# Reshaping a nanobody against a bacterial cupin protein

The surface this nanobody covers is a stretch of beta strands and neighboring loops on a bacterial cupin-domain protein. Aromatic and aliphatic side chains lie among charged ones, offering both greasy patches and polar partners.

Target sequence: MTDVIVTSKDDARIWMEDQEVCREYYKTDKITFGMSELQPGAVGAIDPGHAEAHEVFFCVQGEVLCYVSQDNKYYHLKEGDAMLVPQGKDHKLFNIGDVKAILTWSCAPHQ

Starting nanobody: QLQLVESGGGLVQPGGSLRLSCEASGFTFGKYLDAWYRQAPGKQRELVAFIRDSGVTYYADSVKGRFTISRDNAKNTVYLQMNSLRPEDTAIYYCAKMRLYDSGDVDDYWGKGTPVTVSS

The two are predicted to dock like this:
Amino acid sequence: MTDVIVTSKDDARIWMEDQEVCREYYKTDKITFGMSELQPGAVGAIDPGHAEAHEVFFCVQGEVLCYVSQDNKYYHLKEGDAMLVPQGKDHKLFNIGDVKAILTWSCAPHQ
Amino acid sequence: QLQLVESGGGLVQPGGSLRLSCEASGFTFGKYLDAWYRQAPGKQRELVAFIRDSGVTYYADSVKGRFTISRDNAKNTVYLQMNSLRPEDTAIYYCAKMRLYDSGDVDDYWGKGTPVTVSS
Repeated sequence: MTDVIVTSKDDARIWMEDQEVCREYYKTDKITFGMSELQPGAVGAIDPGHAEAHEVFFCVQGEVLCYVSQDNKYYHLKEGDAMLVPQGKDHKLFNIGDVKAILTWSCAPHQ
Repeated sequence: QLQLVESGGGLVQPGGSLRLSCEASGFTFGKYLDAWYRQAPGKQRELVAFIRDSGVTYYADSVKGRFTISRDNAKNTVYLQMNSLRPEDTAIYYCAKMRLYDSGDVDDYWGKGTPVTVSS
């Protein structure tokens, strides 16, 4: 792939993980990128980790708790925060704010 | 000593009501989320409801419209009003308190649980 690609929100692949709306914009051999939206009080499904990739979340709007079952631990992301999830760890997101939460997520390298 | 003590569980017939209480002691001022979880025999612990210090609430789909979470700050107590109880609500109910730090760290604290049995 050598071309610059712009993908609109309407063209991203969309699906639900429980109450989490997921949009995947790109999945190349080097990177996966997308976003998630959760309404106030919404809870997503457990998303299995990646065996060989790091995943980064960035909180664009709102605030969430993230549960990582391998650590049995919660992490709090506020607007402007980022979280690095190492390979082999899952996550589950909880919108604990009073506005729609918007996060981006990236995995690299993608296998 | 930080403590969470649940009470109000018991045996009740289908269609009945119970009110669970979770009294907190020893917690300092801060940003918190309070929650009720439940665990039925042979199943994973599941989130039932939470309430933020801001008043934002969440309910699992299975309890929405029947359960109400609330908080009395003067008594440091969180309640779960459970109405129209069903046999599938049978579980040990745990309260949890999560301290939210600006750093993104979270400390979670758990009670020992209060059993609820809904049976004819």

All structures and binding outcomes here are computational estimates, and none has been measured. Each candidate adds substitutions to the best design so far, the incumbent, and is compared with it. Residues belong to the binder unless marked as the target's, and numbering runs sequentially along each chain, not by an antibody scheme.

## L100D and Y101W

Q: If you try L100D and Y101W, what outcome for binding would you anticipate?

A: A large predicted decline. In CDR3, Leu100 rests against target Ile96, while Tyr101 grazes target His76. The candidate has no reliable pose. A carboxylate is a poor partner for isoleucine, though the larger tryptophan may share the blame.

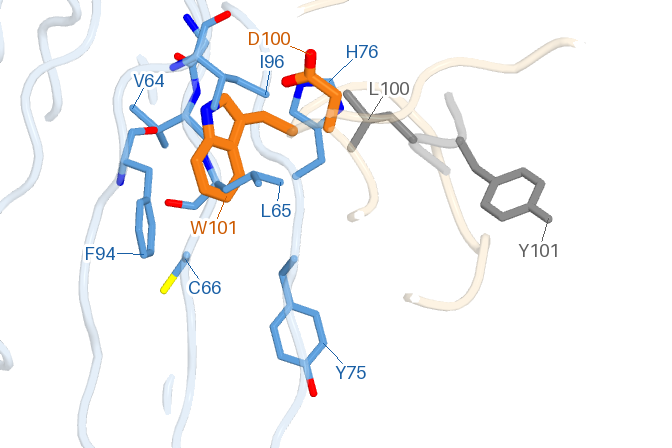
L100D and Y101W laid onto the earlier pose near target His76 and Ile96, with old side chains gray, new ones orange and target residues blue. These views use one predicted model apiece and draw its polar contacts as dashes; the text follows the consensus of the predictions, so the two can differ.

## R52H, Y58V and V106Y

Q: Would R52H, Y58V and V106Y likely compromise the binder's hold?

A: Yes, severely, the prediction says. In CDR2, Arg52 forms a salt bridge with target Glu63 and a hydrogen bond to the backbone of target Ile96, while Tyr58 covers target Gly41 and Val43. CDR3's Val106 lies along target Tyr74, Tyr75 and His76. With all three changed, no dependable pose emerges to separate their effects.

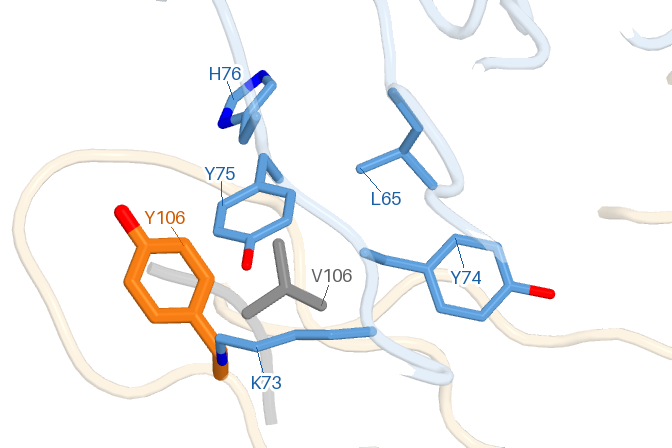
V106Y laid onto the earlier pose beside target Tyr74, Tyr75 and His76.

## L33T, Y58Q and V106L

Q: Is the L33T, Y58Q and V106L candidate a stronger binder than the incumbent?

A: No, it is predicted to be much weaker. CDR1's Leu33, which touches target Ile96, becomes smaller and more polar, Tyr58 loses its ring, and Val106 grows. Disrupted nonpolar packing is plausible, but the new pose is too uncertain to tell.

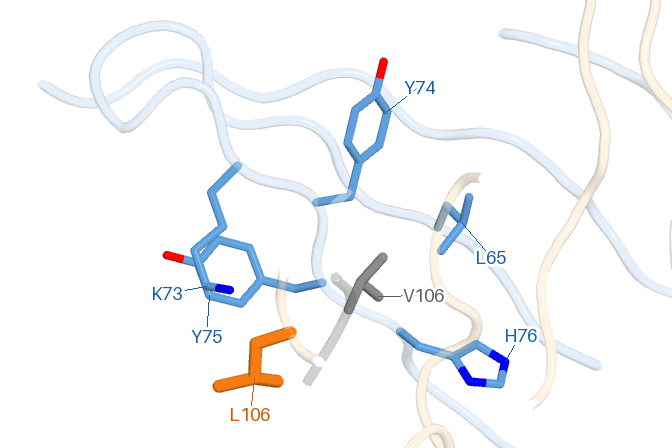
V106L superimposed on the earlier pose near target Tyr74, Tyr75 and His76.

## D105E

Q: True or false: with D105E, the nanobody no longer binds as well as the incumbent.

A: False; predicted binding improves, and D105E is carried forward. This CDR3 side chain keeps its charge and lengthens by one carbon. Neither version touches the target consistently here, so contacts do not explain the gain.

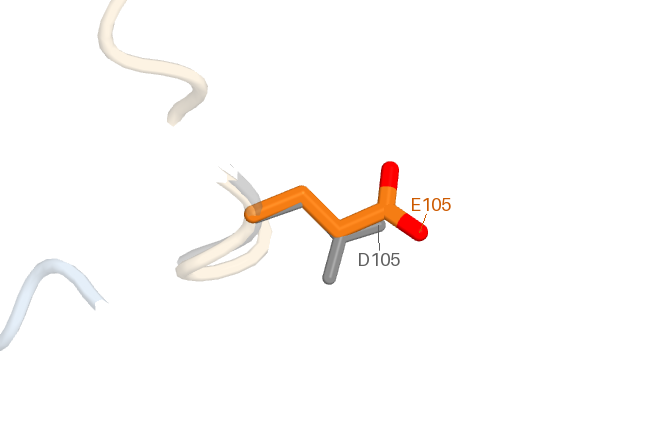
D105E, with no target residue close enough to be drawn.

## R52N and T57Q

Q: I only have budget for candidates that improve binding. Does R52N with T57Q qualify?

A: It doesn't; computed binding goes down. Asn52 keeps the hydrogen bond to target Ile96 and adds one to target Asp98, but loses the salt bridge with target Glu63. Position 57 only brushes target Gly41 either way. New contacts elsewhere, including a bridge from Lys31 to target Glu63, apparently fail to compensate.

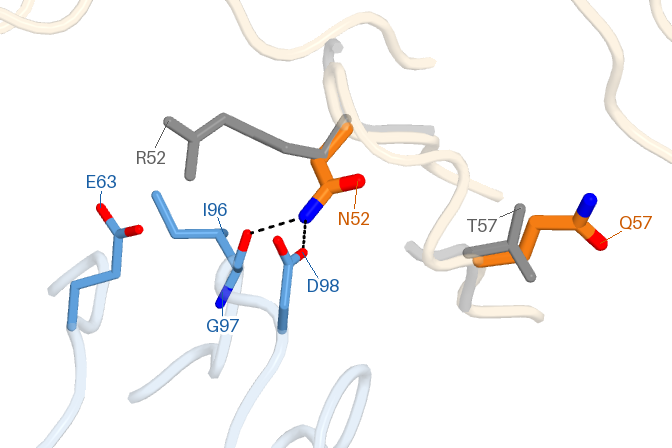
R52N and T57Q with target Glu63, Ile96 and Asp98.

## F50I

Q: What would you anticipate for binding if you try F50I?

A: A steep predicted decline. CDR2's Phe50 presses against target Ile96, whereas Ile50 only skims target Leu65. Although Tyr58 gains contact with target Phe94, hydrophobicity alone seems insufficient at position 50: the ring's reach and flat shape probably matter.

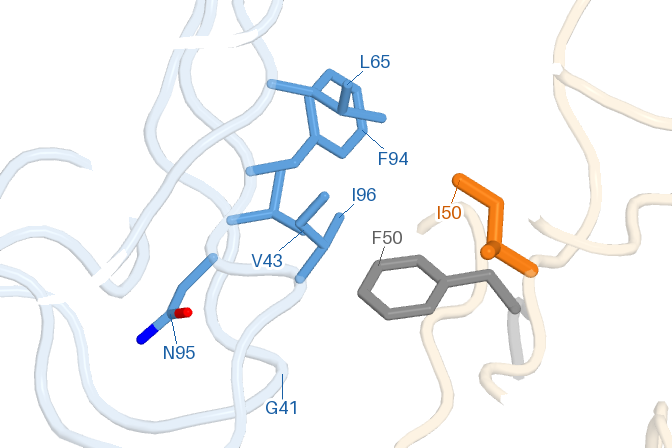
F50I among target Leu65, Phe94 and Ile96.

## D108S

Q: Is D108S likely to compromise the hold on the target?

A: Yes, the modelled hold weakens. Asp108 in CDR3 has no consistent target partner, and the neutral Ser108 merely grazes target Tyr74. The contacts leave this loss unexplained.

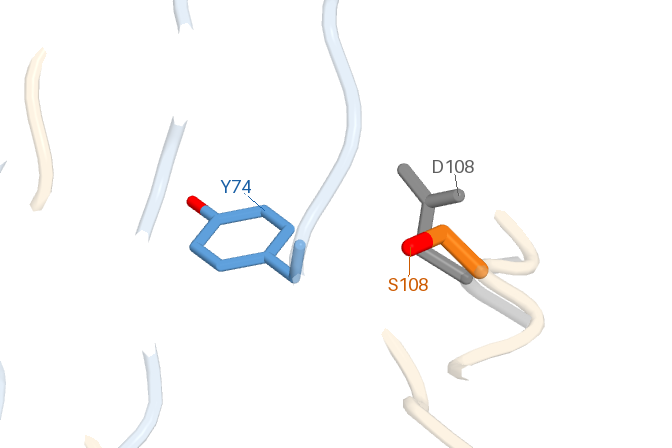
D108S near target Tyr74.

## F50W, D102R and G104K

Q: Do F50W, D102R and G104K make a stronger binder than the incumbent?

A: No, a far weaker one is predicted. In CDR3, Asp102 has a backbone hydrogen bond with target Lys78, and Gly104 pairs backbone to backbone with target His76. The candidate cannot be placed reliably. Long, positive side chains may disturb this pairing, or tryptophan may overfill Phe50's place against target Ile96.

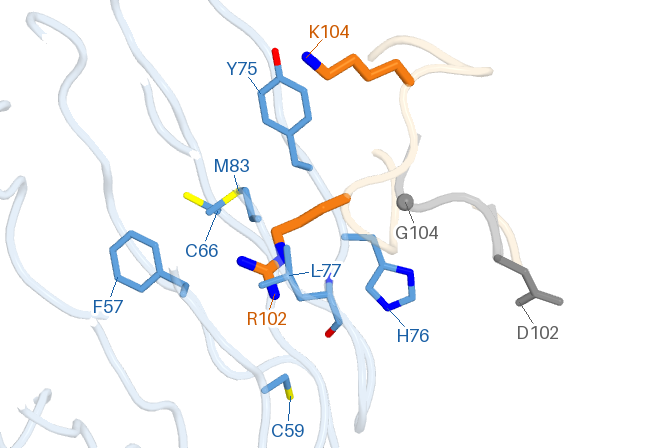
D102R and G104K laid onto the earlier pose near target Tyr75, His76 and Leu77.

## L33D and L100F

Q: True or false: with L33D and L100F, binding falls short of the incumbent's.

A: True, by a wide predicted margin. In this incumbent, Leu33 meets target Ile96 and Leu100 leans on target His76. The candidate has no trustworthy pose. Charge beside a greasy patch could be costly, as could the rigid ring at position 100.

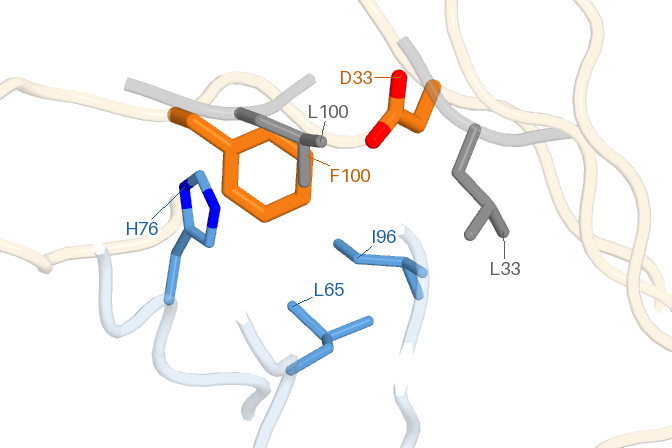
L100F and L33D with target Leu65, His76 and Ile96.

## R99D, D102S and D108V

Q: My budget covers only improved binders. Do R99D, D102S and D108V together qualify?

A: They do; predicted binding rises, and all three join the incumbent. Ser102 makes a backbone hydrogen bond with target His76, replacing Asp102's with target Lys78. Tyr101 takes over that partner, Ser103 bonds to target Asp81, and Leu100 regains target Ile96. Positions 99 and 108 have no stable target contact before or after. CDR3 seems to settle more snugly, though no single substitution can claim the credit.

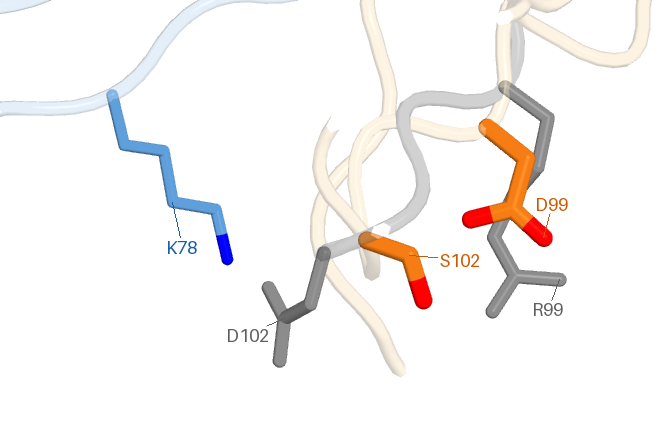
D102S and R99D with target Lys78.

## M98W

Q: If you put M98W into the binder, what would you expect?

A: A decline in computed binding. CDR3's Met98 sits against target Tyr74. Trp98 keeps that contact and also reaches target Leu65, but framework Tyr37 loses its hydrogen bond to target Tyr74, and Val106 leaves target His76. The bulky ring may gain its contact by displacing its neighbors.

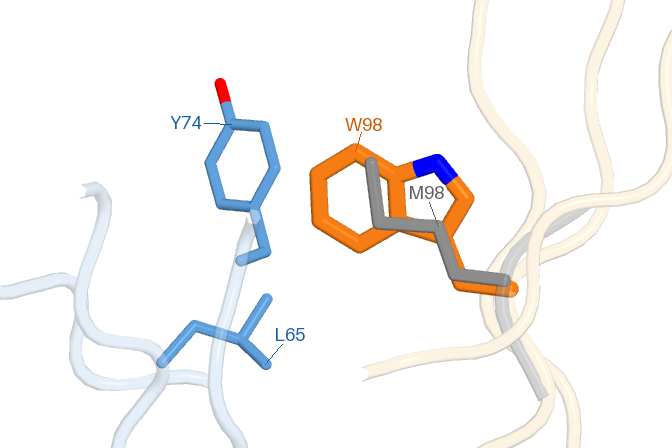
M98W beside target Leu65 and Tyr74.

## G104W

Q: Would G104W likely loosen the binder's grip?

A: Yes, the predicted grip is far looser. Trp104 retains the backbone pairing with target His76, yet Tyr101, Ser102 and Ser103 lose their hydrogen bonds to target Lys78, His76 and Asp81, respectively. Glycine's tiny size and backbone freedom probably permit a loop shape that tryptophan cannot support.

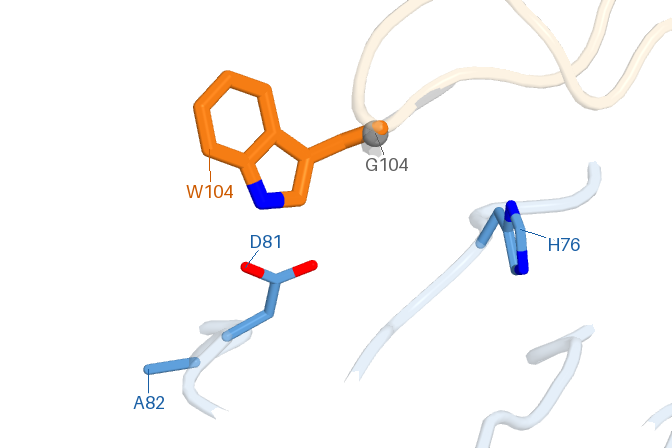
G104W with target His76, Asp81 and Ala82.

## S54D and G104H

Q: Is the candidate with S54D and G104H stronger than the incumbent?

A: No, it is computed to be much weaker. CDR2's Ser54 lightly touches target Asp98, so aspartate there could be repelled, while histidine adds bulk where Gly104 pairs with target His76. No credible pose is available to check either idea, though the second agrees with G104W.

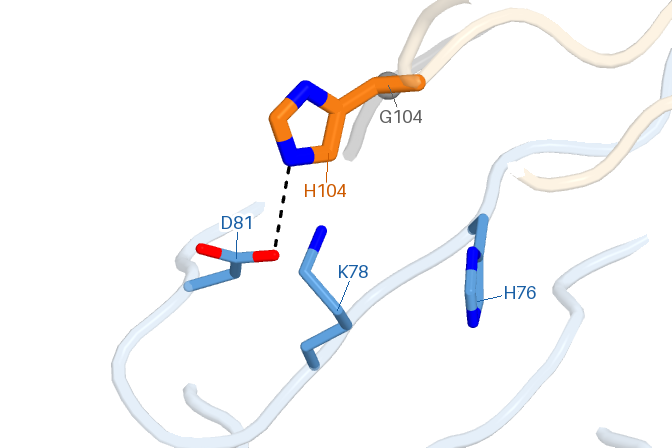
G104H with target His76, Lys78 and Asp81.

## L33M, L100H and E105Y

Q: True or false: with L33M, L100H and E105Y, the nanobody binds less well than the incumbent.

A: True, according to the prediction. By now Glu105 lies against target Lys73 and Tyr75, forming a salt bridge with the lysine; neutral Tyr105 keeps only the packing. His100 trades leucine's packing against target His76 and Ile96 for a backbone hydrogen bond to the former, while Met33 still touches target Ile96. Leu47 and Phe50 also lose target Phe94, and Tyr37 its bond to target Tyr74, so the cost may be widely shared.

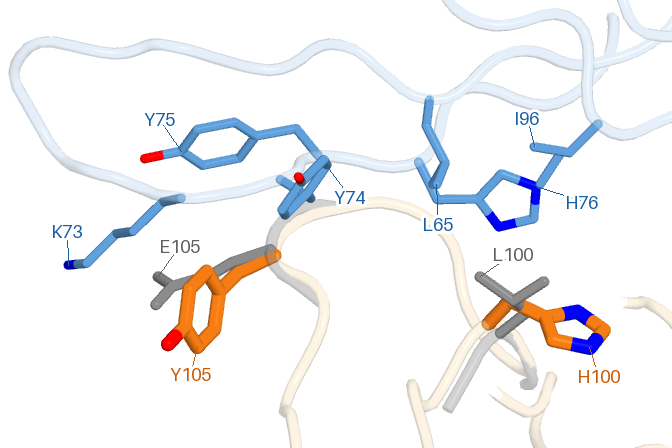
E105Y and L100H with target Lys73, Tyr75, His76 and Ile96.

## K31E and V56L

Q: I can only pay for better binding. Does K31E with V56L qualify?

A: It does; modelled binding goes up, and both are kept. CDR2's Val56 touches the charged target Asp98, whereas the longer Leu56 reaches target Gly41 and Ile96, plausibly a better nonpolar match. CDR1's position 31 has no lasting contact either way, although its charge reversal may contribute.

The framework contacts shift too. Gln44 and Arg45 engage target Asn72, and Leu47 moves from target Phe94 to target Tyr74, which loses its bond with Tyr37. In CDR1, Leu33 leaves target Ile96.

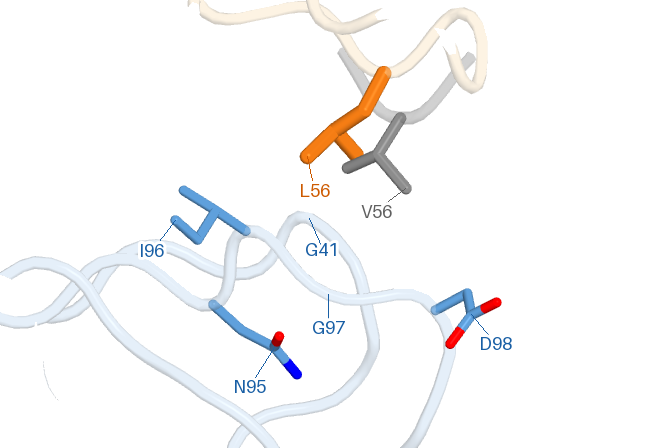
V56L near target Gly41, Ile96 and Asp98.

## L56T, S103Y and V106Y

Q: What outcome would you anticipate from L56T, S103Y and V106Y?

A: A sharp drop in predicted binding. Leu56 covers target Gly41 and Ile96, Ser103 bonds to target Asp81, and Val106 now pairs its backbone with that of target Tyr74. The candidate finds no convincing pose. Two tyrosines may crowd the target strand, while threonine may lack leucine's reach.

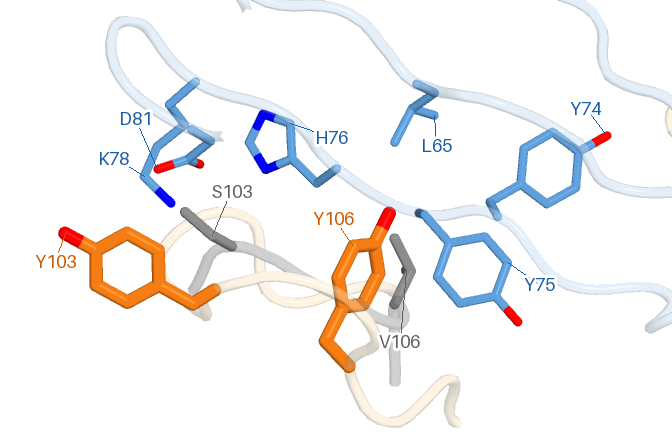
V106Y and S103Y with target Tyr74, His76 and Asp81.

## L100Y and S103D

Q: Would L100Y and S103D likely compromise the hold?

A: Yes, a weaker hold is expected. Tyr100 preserves leucine's contacts with target His76 and Ile96. Asp103, however, replaces serine's hydrogen bond to target Asp81 with a close approach of two negative charges. Repulsion is a reasonable suspect, but Arg52 also switches from target Glu63 to target Asp98, Tyr101 loses target Lys78, and Val106 loses target His76.

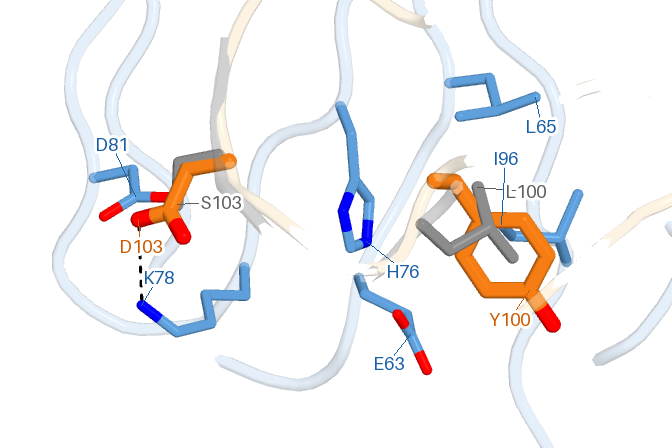
L100Y and S103D with target His76, Lys78, Asp81 and Ile96.

## R52N, L56R and Y58N

Q: Does the R52N, L56R and Y58N candidate bind more strongly than the incumbent?

A: No, its predicted binding is far weaker. Asn52 and Arg56 both engage target Asp98, and Asn58 bonds to the backbone of target Gly41. In exchange, position 52 loses its bridge to target Glu63, position 56 leaves target Ile96, and position 58 leaves target Val43 and Phe94. The framework also returns to its earlier contacts, releasing target Asn72. The new polar bonds seem a poor trade for that bridge and packing.

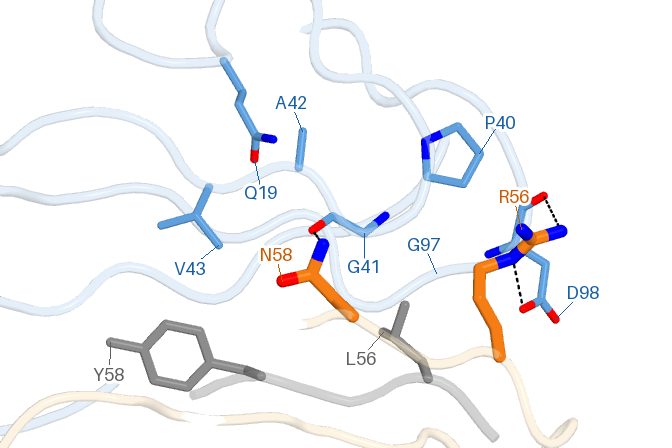
L56R and Y58N near target Pro40, Gly41, Val43 and Asp98.

## The resulting design

The overall best carries K31E, V56L, R99D, D102S, D105E and D108V. It is predicted to bind far better than the starting nanobody, with a confidently modelled interface.

Final sequence: QLQLVESGGGLVQPGGSLRLSCEASGFTFGEYLDAWYRQAPGKQRELVAFIRDSGLTYYADSVKGRFTISRDNAKNTVYLQMNSLRPEDTAIYYCAKMDLYSSGEVDVYWGKGTPVTVSS

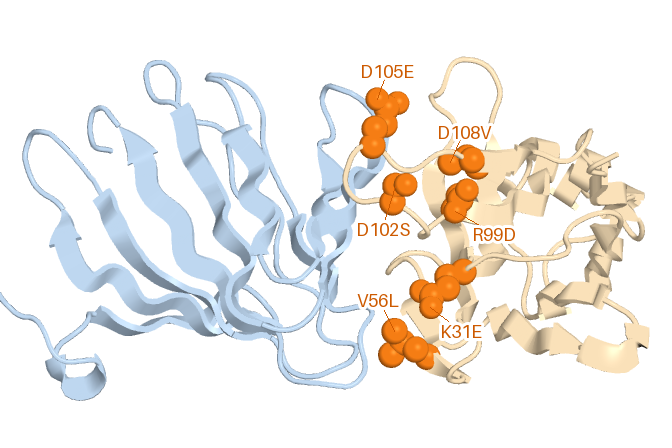
The whole final complex, with the target pale blue, the binder pale orange and side chains that differ from the start as orange spheres.

## What this target wants

The predictions favor nonpolar cover over target Gly41, Val43, Phe94 and Ile96, supplied by the rings of Phe50 and Tyr58 and by Leu56 and Leu100. Beside that patch, they favor the long, positive Arg52, which reaches target Glu63. Of these positions, only 50 is tested alone.

Along the target strand from Lys73 to Lys78, they favor a close-fitting CDR3 with backbone hydrogen bonds: a small Ser102, a neutral Ser103 facing target Asp81, glycine at 104 and a compact Val106. Negative Glu105 complements target Lys73, while flexible Met98 and framework Leu47 meet target Tyr74.

They disfavor bulk at 98 and 104 and the loss of the phenyl ring at 50. Combined substitutions also argue against acids near target Ile96 or Asp81, and against exchanging CDR2's packing for polar bonds around target Asp98. A new contact is best judged by what it costs its neighbors.